# Mutating an antibody against RelE

An aspartate on a helix of the bacterial addiction module toxin RelE sits amid the second heavy-chain binding loop of the starting antibody Fv. Nearby target loops offer exposed backbone, hydrophobic side chains and lysines. All structures and binding changes here are predictions, not measurements.

Target: MFVRHFVGGVLRVEILDACLKELRSFPKEVLRDFLDATAKLETGLILSMPLSRSLPSLGAGVHELRLKGKSGIFRVIYFMKKKEAFYMVHAFTKKSQKTPQKNIKLALKRIKRFK

Starting antibody: VH: DVQLQESGPSLVKPSQTLSLTCSVTGDSVTNNFWSWIRKFPGNRLEYMGYVSVTGSTYYNPSLKSRISITRDTSKNQYYLDLNSVTTEDTATYYCANGALIYWGQGTLVTVSA VL: DIVLTQSPATLSVTPGNSVSLSCRASQSIDDALHWYQQKSHESPRLLIKFADSAPSGIPSRFSGSGSGTDFTLSINSVETEDFGMYFCQQLNQLPLTFGGGTKLEIK

The predicted pose of the binder on its target:
Amino acid sequence: MFVRHFVGGVLRVEILDACLKELRSFPKEVLRDFLDATAKLETGLILSMPLSRSLPSLGAGVHELRLKGKSGIFRVIYFMKKKEAFYMVHAFTKKSQKTPQKNIKLALKRIKRFK
Amino acid sequence: DVQLQESGPSLVKPSQTLSLTCSVTGDSVTNNFWSWIRKFPGNRLEYMGYVSVTGSTYYNPSLKSRISITRDTSKNQYYLDLNSVTTEDTATYYCANGALIYWGQGTLVTVSA
Amino acid sequence: DIVLTQSPATLSVTPGNSVSLSCRASQSIDDALHWYQQKSHESPRLLIKFADSAPSGIPSRFSGSGSGTDFTLSINSVETEDFGMYFCQQLNQLPLTFGGGTKLEIK
């Protein structure tokens, strides 16, 4: 588990090691937007479309960050443990016609450890 | 420990630009969101806007094109510019971090002819 | 913008007694509400985050409750250091907005 040190935040963001490995493959401009989004979460600001979307069909507290770069579309599944923290669990590139099913299953598996 | 300190003029004439500086110690200006808030006579608080860790900005629509928030990473400072002020802009101005946990002491700015 | 209405505007209390301060939102904000204390000539101090969670270092006599549109800050056995202004603040959407405040004063 990787925890970014953010001084003066009201919530924390934690990144699973497996998600961190996936994030390292993202282009720099996408990582810059990811860091800005996570800093917003740490301040307690609510993220909404187009940047973030709730995924209630996958369970309470499940969301996705919706990031774009020159090379494509990127997603980060995160879990909101209410009043405690946000957990970044799975980062992936969205292909145009591909099914997200393997990404959904992997994200849900990783979320189980946080309930 | 993070500390914030506002500085700038206490008196500004109508139609001019109000310019304030927030000096940050104990953290880098690039490691947080940084906000401006003002408190009018009568205790009404107004959130003015922020600058993000990447330099992106948000401005309260009530201030529209009059507001600018910038930063200087070499000086570890960020700034408020408010254009075309009127007497209704008289307030105590606070700098604060994005989560509104660390605040400066506040500086009273009076707009008067 | 989301309007926060605080009541009462002024609350007079004898030290040792308990009080409740009200904040009502113009639309549901779930639990996205903070409470601040501001004493004379000081900056605001965060007392309660997300309606009911006290940050480290906040005395246990302060507690918060509510969700949706109706929120309460309770102070059990008010102490003389508690007198001052209390503001609620919503963070459900930008712009962030504040209530008009409740002044807590000695009776």

Numbering is sequential along each chain. Antibody residues are marked heavy or light, and all others are RelE's. The starting antibody is the first running best.

## Light Phe50His

Does light Phe50His improve binding? No, it is a predicted regression. In CDR-L2, histidine still meets Val10 and Leu11, but the salt bridge from light Asp31 to Lys83 disappears. The more polar ring probably suits this hydrophobic pair less well.

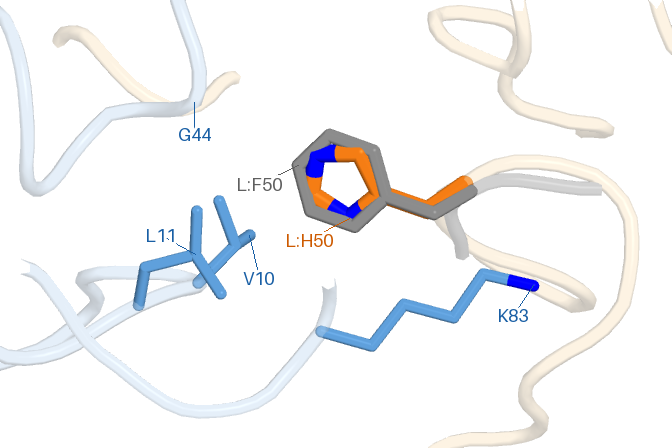
Light Phe50His with Val10, Leu11 and Lys83, showing the old side chain in gray, the new in orange and target residues in blue. Here and below, any dashes link polar atoms that lie close in one sampled model; only those that persist from model to model count as bonds in the text.

## Light Leu96Tyr

Is light Leu96Tyr beneficial, detrimental or neutral? Detrimental, by prediction. The CDR-L3 leucine only grazes Leu45, whereas tyrosine rests against it. That added contact does not explain the setback.

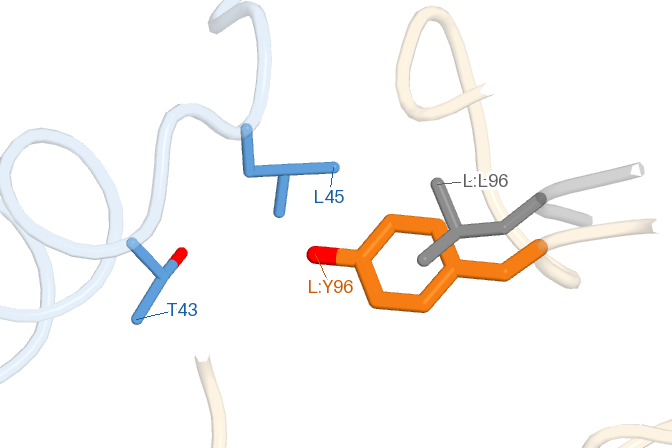
Light Leu96Tyr with Thr43 and Leu45.

## Light Leu91Thr

How does light Leu91Thr affect affinity? The computed effect is neutral. Threonine keeps this CDR-L3 position against Gly44 and hydrogen-bonds to its backbone, while its own backbone bonds to that of Ile46. Light Phe50 also reaches Gly44. These gains may just offset the lost bulk.

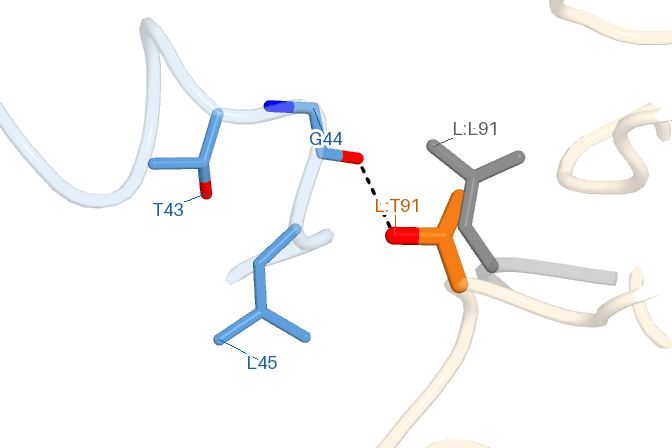
Light Leu91Thr with Thr43, Gly44 and Leu45.

## Light Leu91Ala

Does light Leu91Ala improve, impair or maintain binding? It is expected to impair it. Alanine gives up the Gly44 contact, despite gaining a backbone bond to Ile46 and bringing light Lys49 against Val10. A methyl group seems too short to cover the glycine.

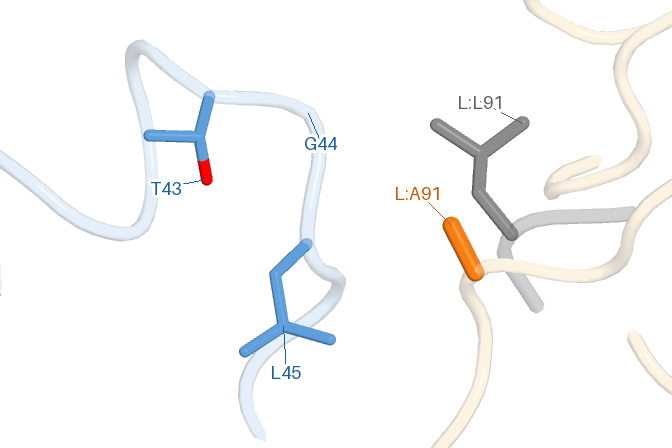
Light Leu91Ala with Thr43, Gly44 and Leu45.

## Heavy Ala99Leu, light Lys49Ile and light Asp52Ile

Is the mutant with heavy Ala99Leu, light Lys49Ile and light Asp52Ile the better binder? No, it is predicted to be far worse, and cannot be placed reliably on RelE. Originally, heavy Ala99 in CDR-H3 nestles against Gly9 and Thr43, light Lys49 in the framework bonds to the Val10 backbone, and light Asp52 in CDR-L2 pairs with Lys83. Leucine may crowd the site, and isoleucines cannot make those polar links, but no single cause is isolated.

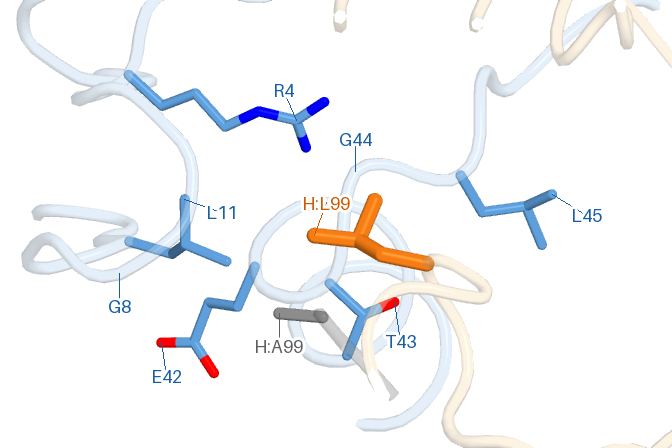
Heavy Ala99Leu with Gly8, Leu11 and Thr43.

## Heavy Ala99Phe, light Asp52Asn and light Leu94Tyr

Should heavy Ala99Phe, light Asp52Asn and light Leu94Tyr go into affinity maturation? No, they are predicted to undermine binding severely, again leaving the pose uncertain. The mutations enlarge heavy Ala99, remove the charge facing Lys83 and replace a CDR-L3 leucine touching Leu45. Any of these could be responsible.

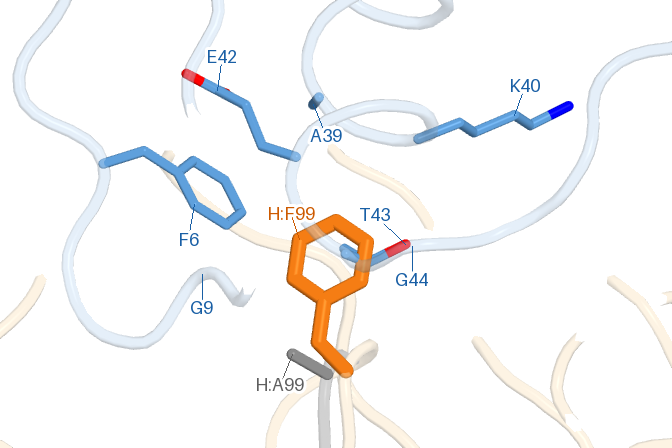
Heavy Ala99Phe, laid onto the earlier design's pose, with Gly9, Ala39 and Thr43.

## Heavy Ser56Ile

Is heavy Ser56Ile an improvement? No, predicted binding is neither better nor worse. Both residues merely brush Asp36 from CDR-H2, so the added hydrophobic bulk apparently finds little to cover.

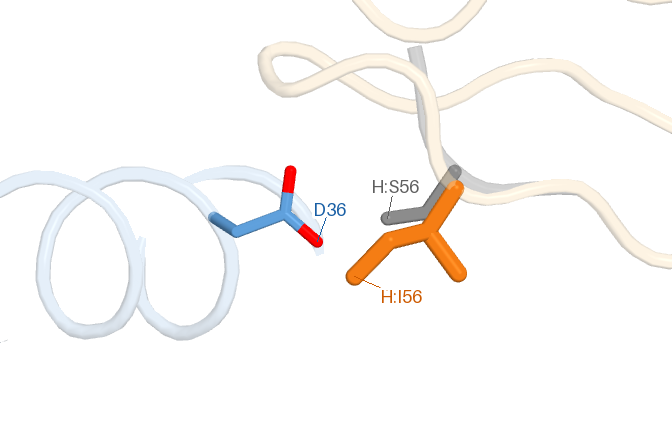
Heavy Ser56Ile with Asp36.

## Heavy Asn97Ser

Does heavy Asn97Ser count as beneficial, detrimental or neutral? Strongly detrimental, by prediction. The CDR-H3 asparagine hydrogen-bonds to the Gly8 backbone, which the shorter serine hardly reaches. Heavy Asp27 gains contact with Val7, but that seems a poor substitute for the bond.

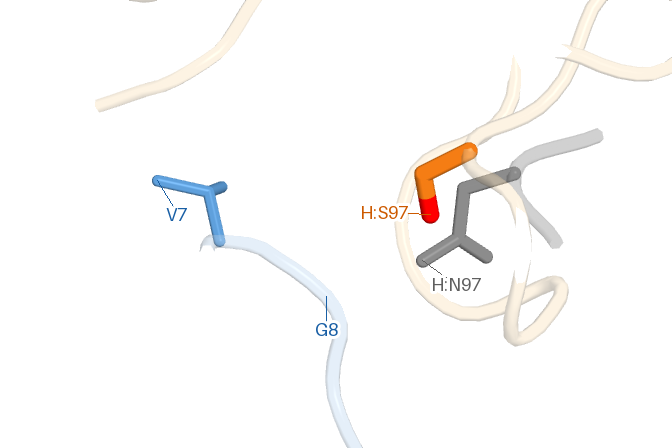
Heavy Asn97Ser with Val7 and Gly8.

## Light Asn92Leu

What does light Asn92Leu do to affinity? Its modelled effect is neutral. This CDR-L3 position only skims Ile46 with either side chain, so leucine probably buries little extra surface.

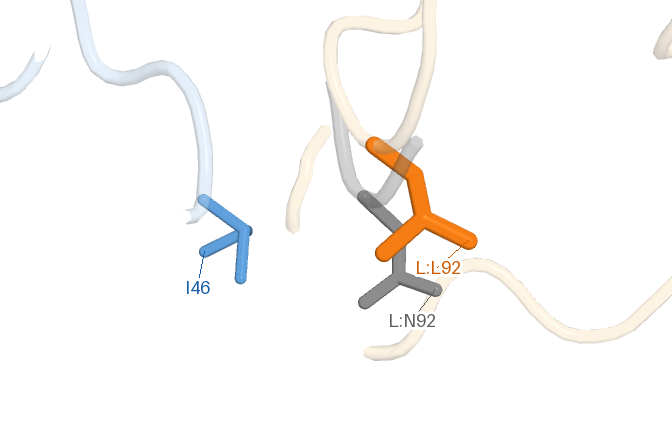
Light Asn92Leu with Ile46.

## Heavy Ser56Lys

Will heavy Ser56Lys improve, impair or maintain binding? It is predicted to improve it, and becomes the running best. Where serine grazes Asp36, lysine forms a salt bridge with Asp33. Since isoleucine made no difference here, reach and positive charge are the likely reasons.

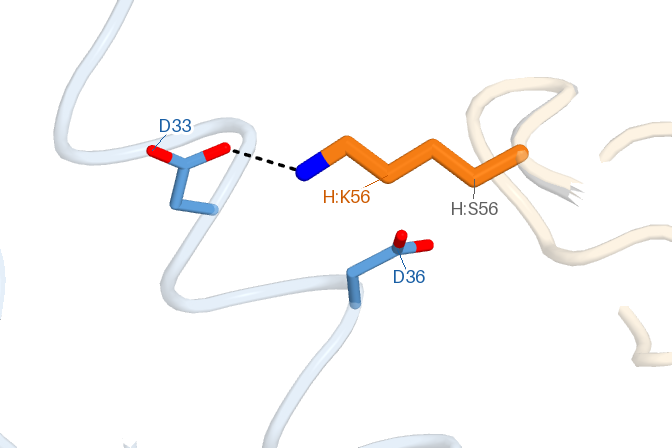
Heavy Ser56Lys with Asp33 and Asp36.

## Light Ala32Arg

Does light Ala32Arg make the better binder? Yes, it is predicted better and joins heavy Lys56 in the running best. The CDR-L1 alanine has no lasting target contact, whereas arginine bonds to the Gly44 backbone and lies against Ile46. Its long stem and polar tip seem suited to this loop. Heavy Tyr50 also gains a hydrogen bond to Lys40.

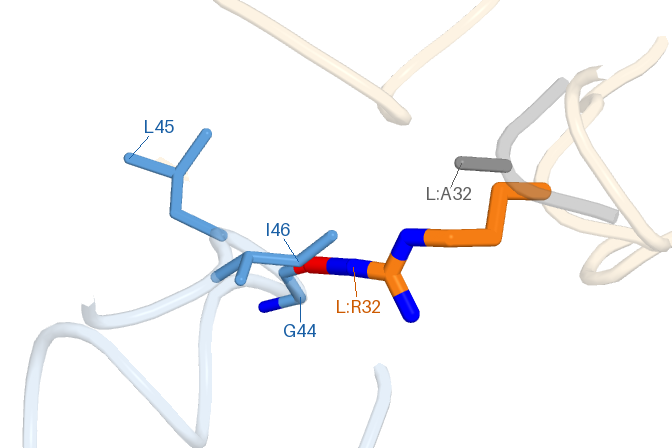
Light Ala32Arg with Gly44, Leu45 and Ile46.

## Light Leu91Asn

Does light Leu91Asn belong in affinity maturation? No, it is expected to undermine binding. Asparagine trades leucine's snug fit on Gly44 for a hydrogen bond to that residue's backbone, and heavy Val2 loses Val7. Alongside the threonine and alanine mutants, this suggests that covering Gly44 matters more than bonding to it.

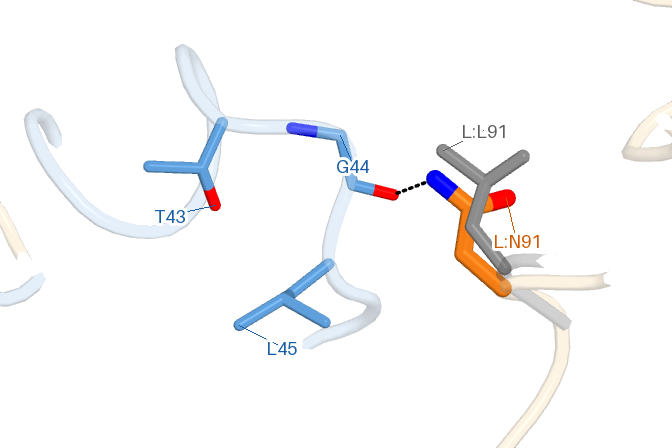
Light Leu91Asn with Thr43, Gly44 and Leu45.

## Heavy Asn32His

Does heavy Asn32His improve on the running best? No, computed binding is about the same. The CDR-H1 asparagine touches Phe6 and bonds to the Val7 backbone, while histidine only brushes Val7. Heavy Val2 also loses Val7, and heavy Tyr50 its bond to Lys40. The contacts do not explain why these losses are tolerated.

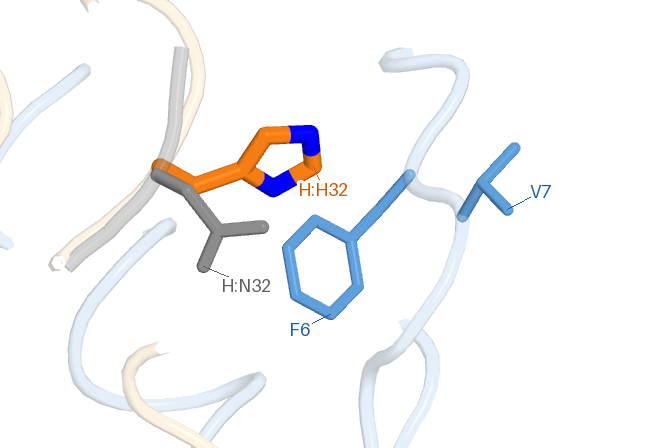
Heavy Asn32His with Phe6 and Val7.

## Heavy Phe33Leu, Ser52Thr and Val53Pro

Are heavy Phe33Leu, Ser52Thr and Val53Pro together beneficial, detrimental or neutral? Beneficial, by prediction, and all three enter the running best. In CDR-H1, leucine keeps phenylalanine's contacts with Ala39, Lys40 and Thr43. In CDR-H2, threonine retains serine's hydrogen bond to Asp36 and fits more closely against it. Proline gives up valine's backbone bond to Asp36 but settles against Leu35, Asp36 and Ala39.

Elsewhere, the heavy Asn31 backbone bonds to Arg4, light Asp31 pairs with Lys82, and heavy Tyr50 leans on Lys40 instead of bonding to it. A closer fit to the helix may explain the gain, though no one mutation can take the credit.

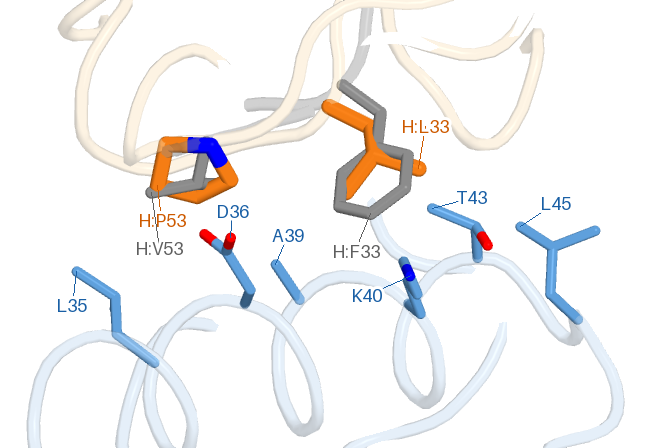
Heavy Phe33Leu and Val53Pro with Leu35, Asp36, Ala39, Lys40 and Thr43.

## Light Pro55Met, Leu91Asn and Asn92Lys

Do light Pro55Met, Leu91Asn and Asn92Lys improve, impair or maintain binding? They are expected to maintain it, and are not carried forward. Light position 55 in CDR-L2 makes no stable target contact either way. Light Asn91 swaps the Gly44 contact for a bond to the Thr43 backbone, and light Lys92 engages Ile46 more fully.

Heavy Asp27 gains Val7 and heavy Asn31 bonds to the His5 backbone, while heavy Ile101 loses Val10 and light Asp31 loses its Lys82 salt bridge. These shifts may cancel out.

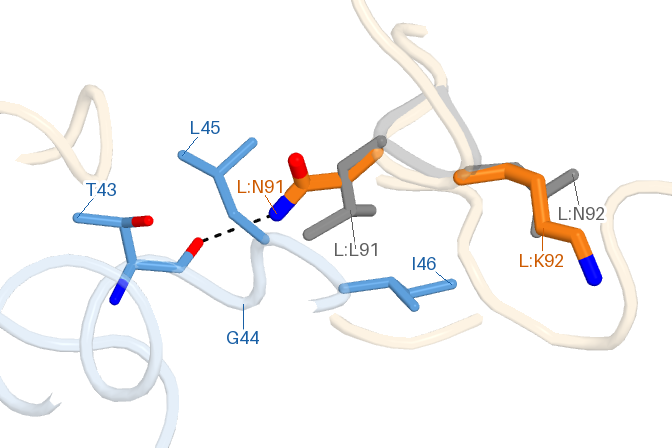
Light Leu91Asn and Asn92Lys with Thr43, Gly44 and Ile46.

## What does RelE want from a binder?

The best design carries heavy Phe33Leu, Ser52Thr, Val53Pro and Ser56Lys, plus light Ala32Arg. It is predicted to bind far better than the start, with a confidently modelled interface.

Final antibody: VH: DVQLQESGPSLVKPSQTLSLTCSVTGDSVTNNLWSWIRKFPGNRLEYMGYVTPTGKTYYNPSLKSRISITRDTSKNQYYLDLNSVTTEDTATYYCANGALIYWGQGTLVTVSA VL: DIVLTQSPATLSVTPGNSVSLSCRASQSIDDRLHWYQQKSHESPRLLIKFADSAPSGIPSRFSGSGSGTDFTLSINSVETEDFGMYFCQQLNQLPLTFGGGTKLEIK

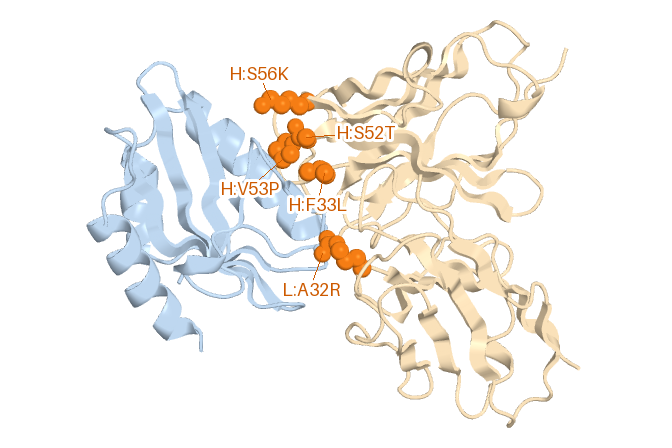
The final complex, with RelE pale blue, the antibody pale orange and mutated side chains as orange spheres.

Along the helix, the predictions favor a long positive side chain at heavy 56 for Asp33, small hydroxyl residues at heavy 52 and 54 for Asp36, and leucine and proline at heavy 33 and 53 around Ala39.

On the loops, they favor asparagine at heavy 97 for the Gly8 backbone and arginine at light 32 for Gly44 and Ile46. Light 50 does better with a nonpolar ring against Val10 and Leu11, and light 91 with leucine or threonine covering Gly44. Aspartates at light 31 and 52 complement Lys82 and Lys83.

The predictions argue against serine at heavy 97, histidine at light 50, tyrosine at light 96, and a lone switch to alanine or asparagine at light 91. Enlarging heavy Ala99 and removing the light Asp52 charge also look risky, although these were tested only together and alongside other mutations.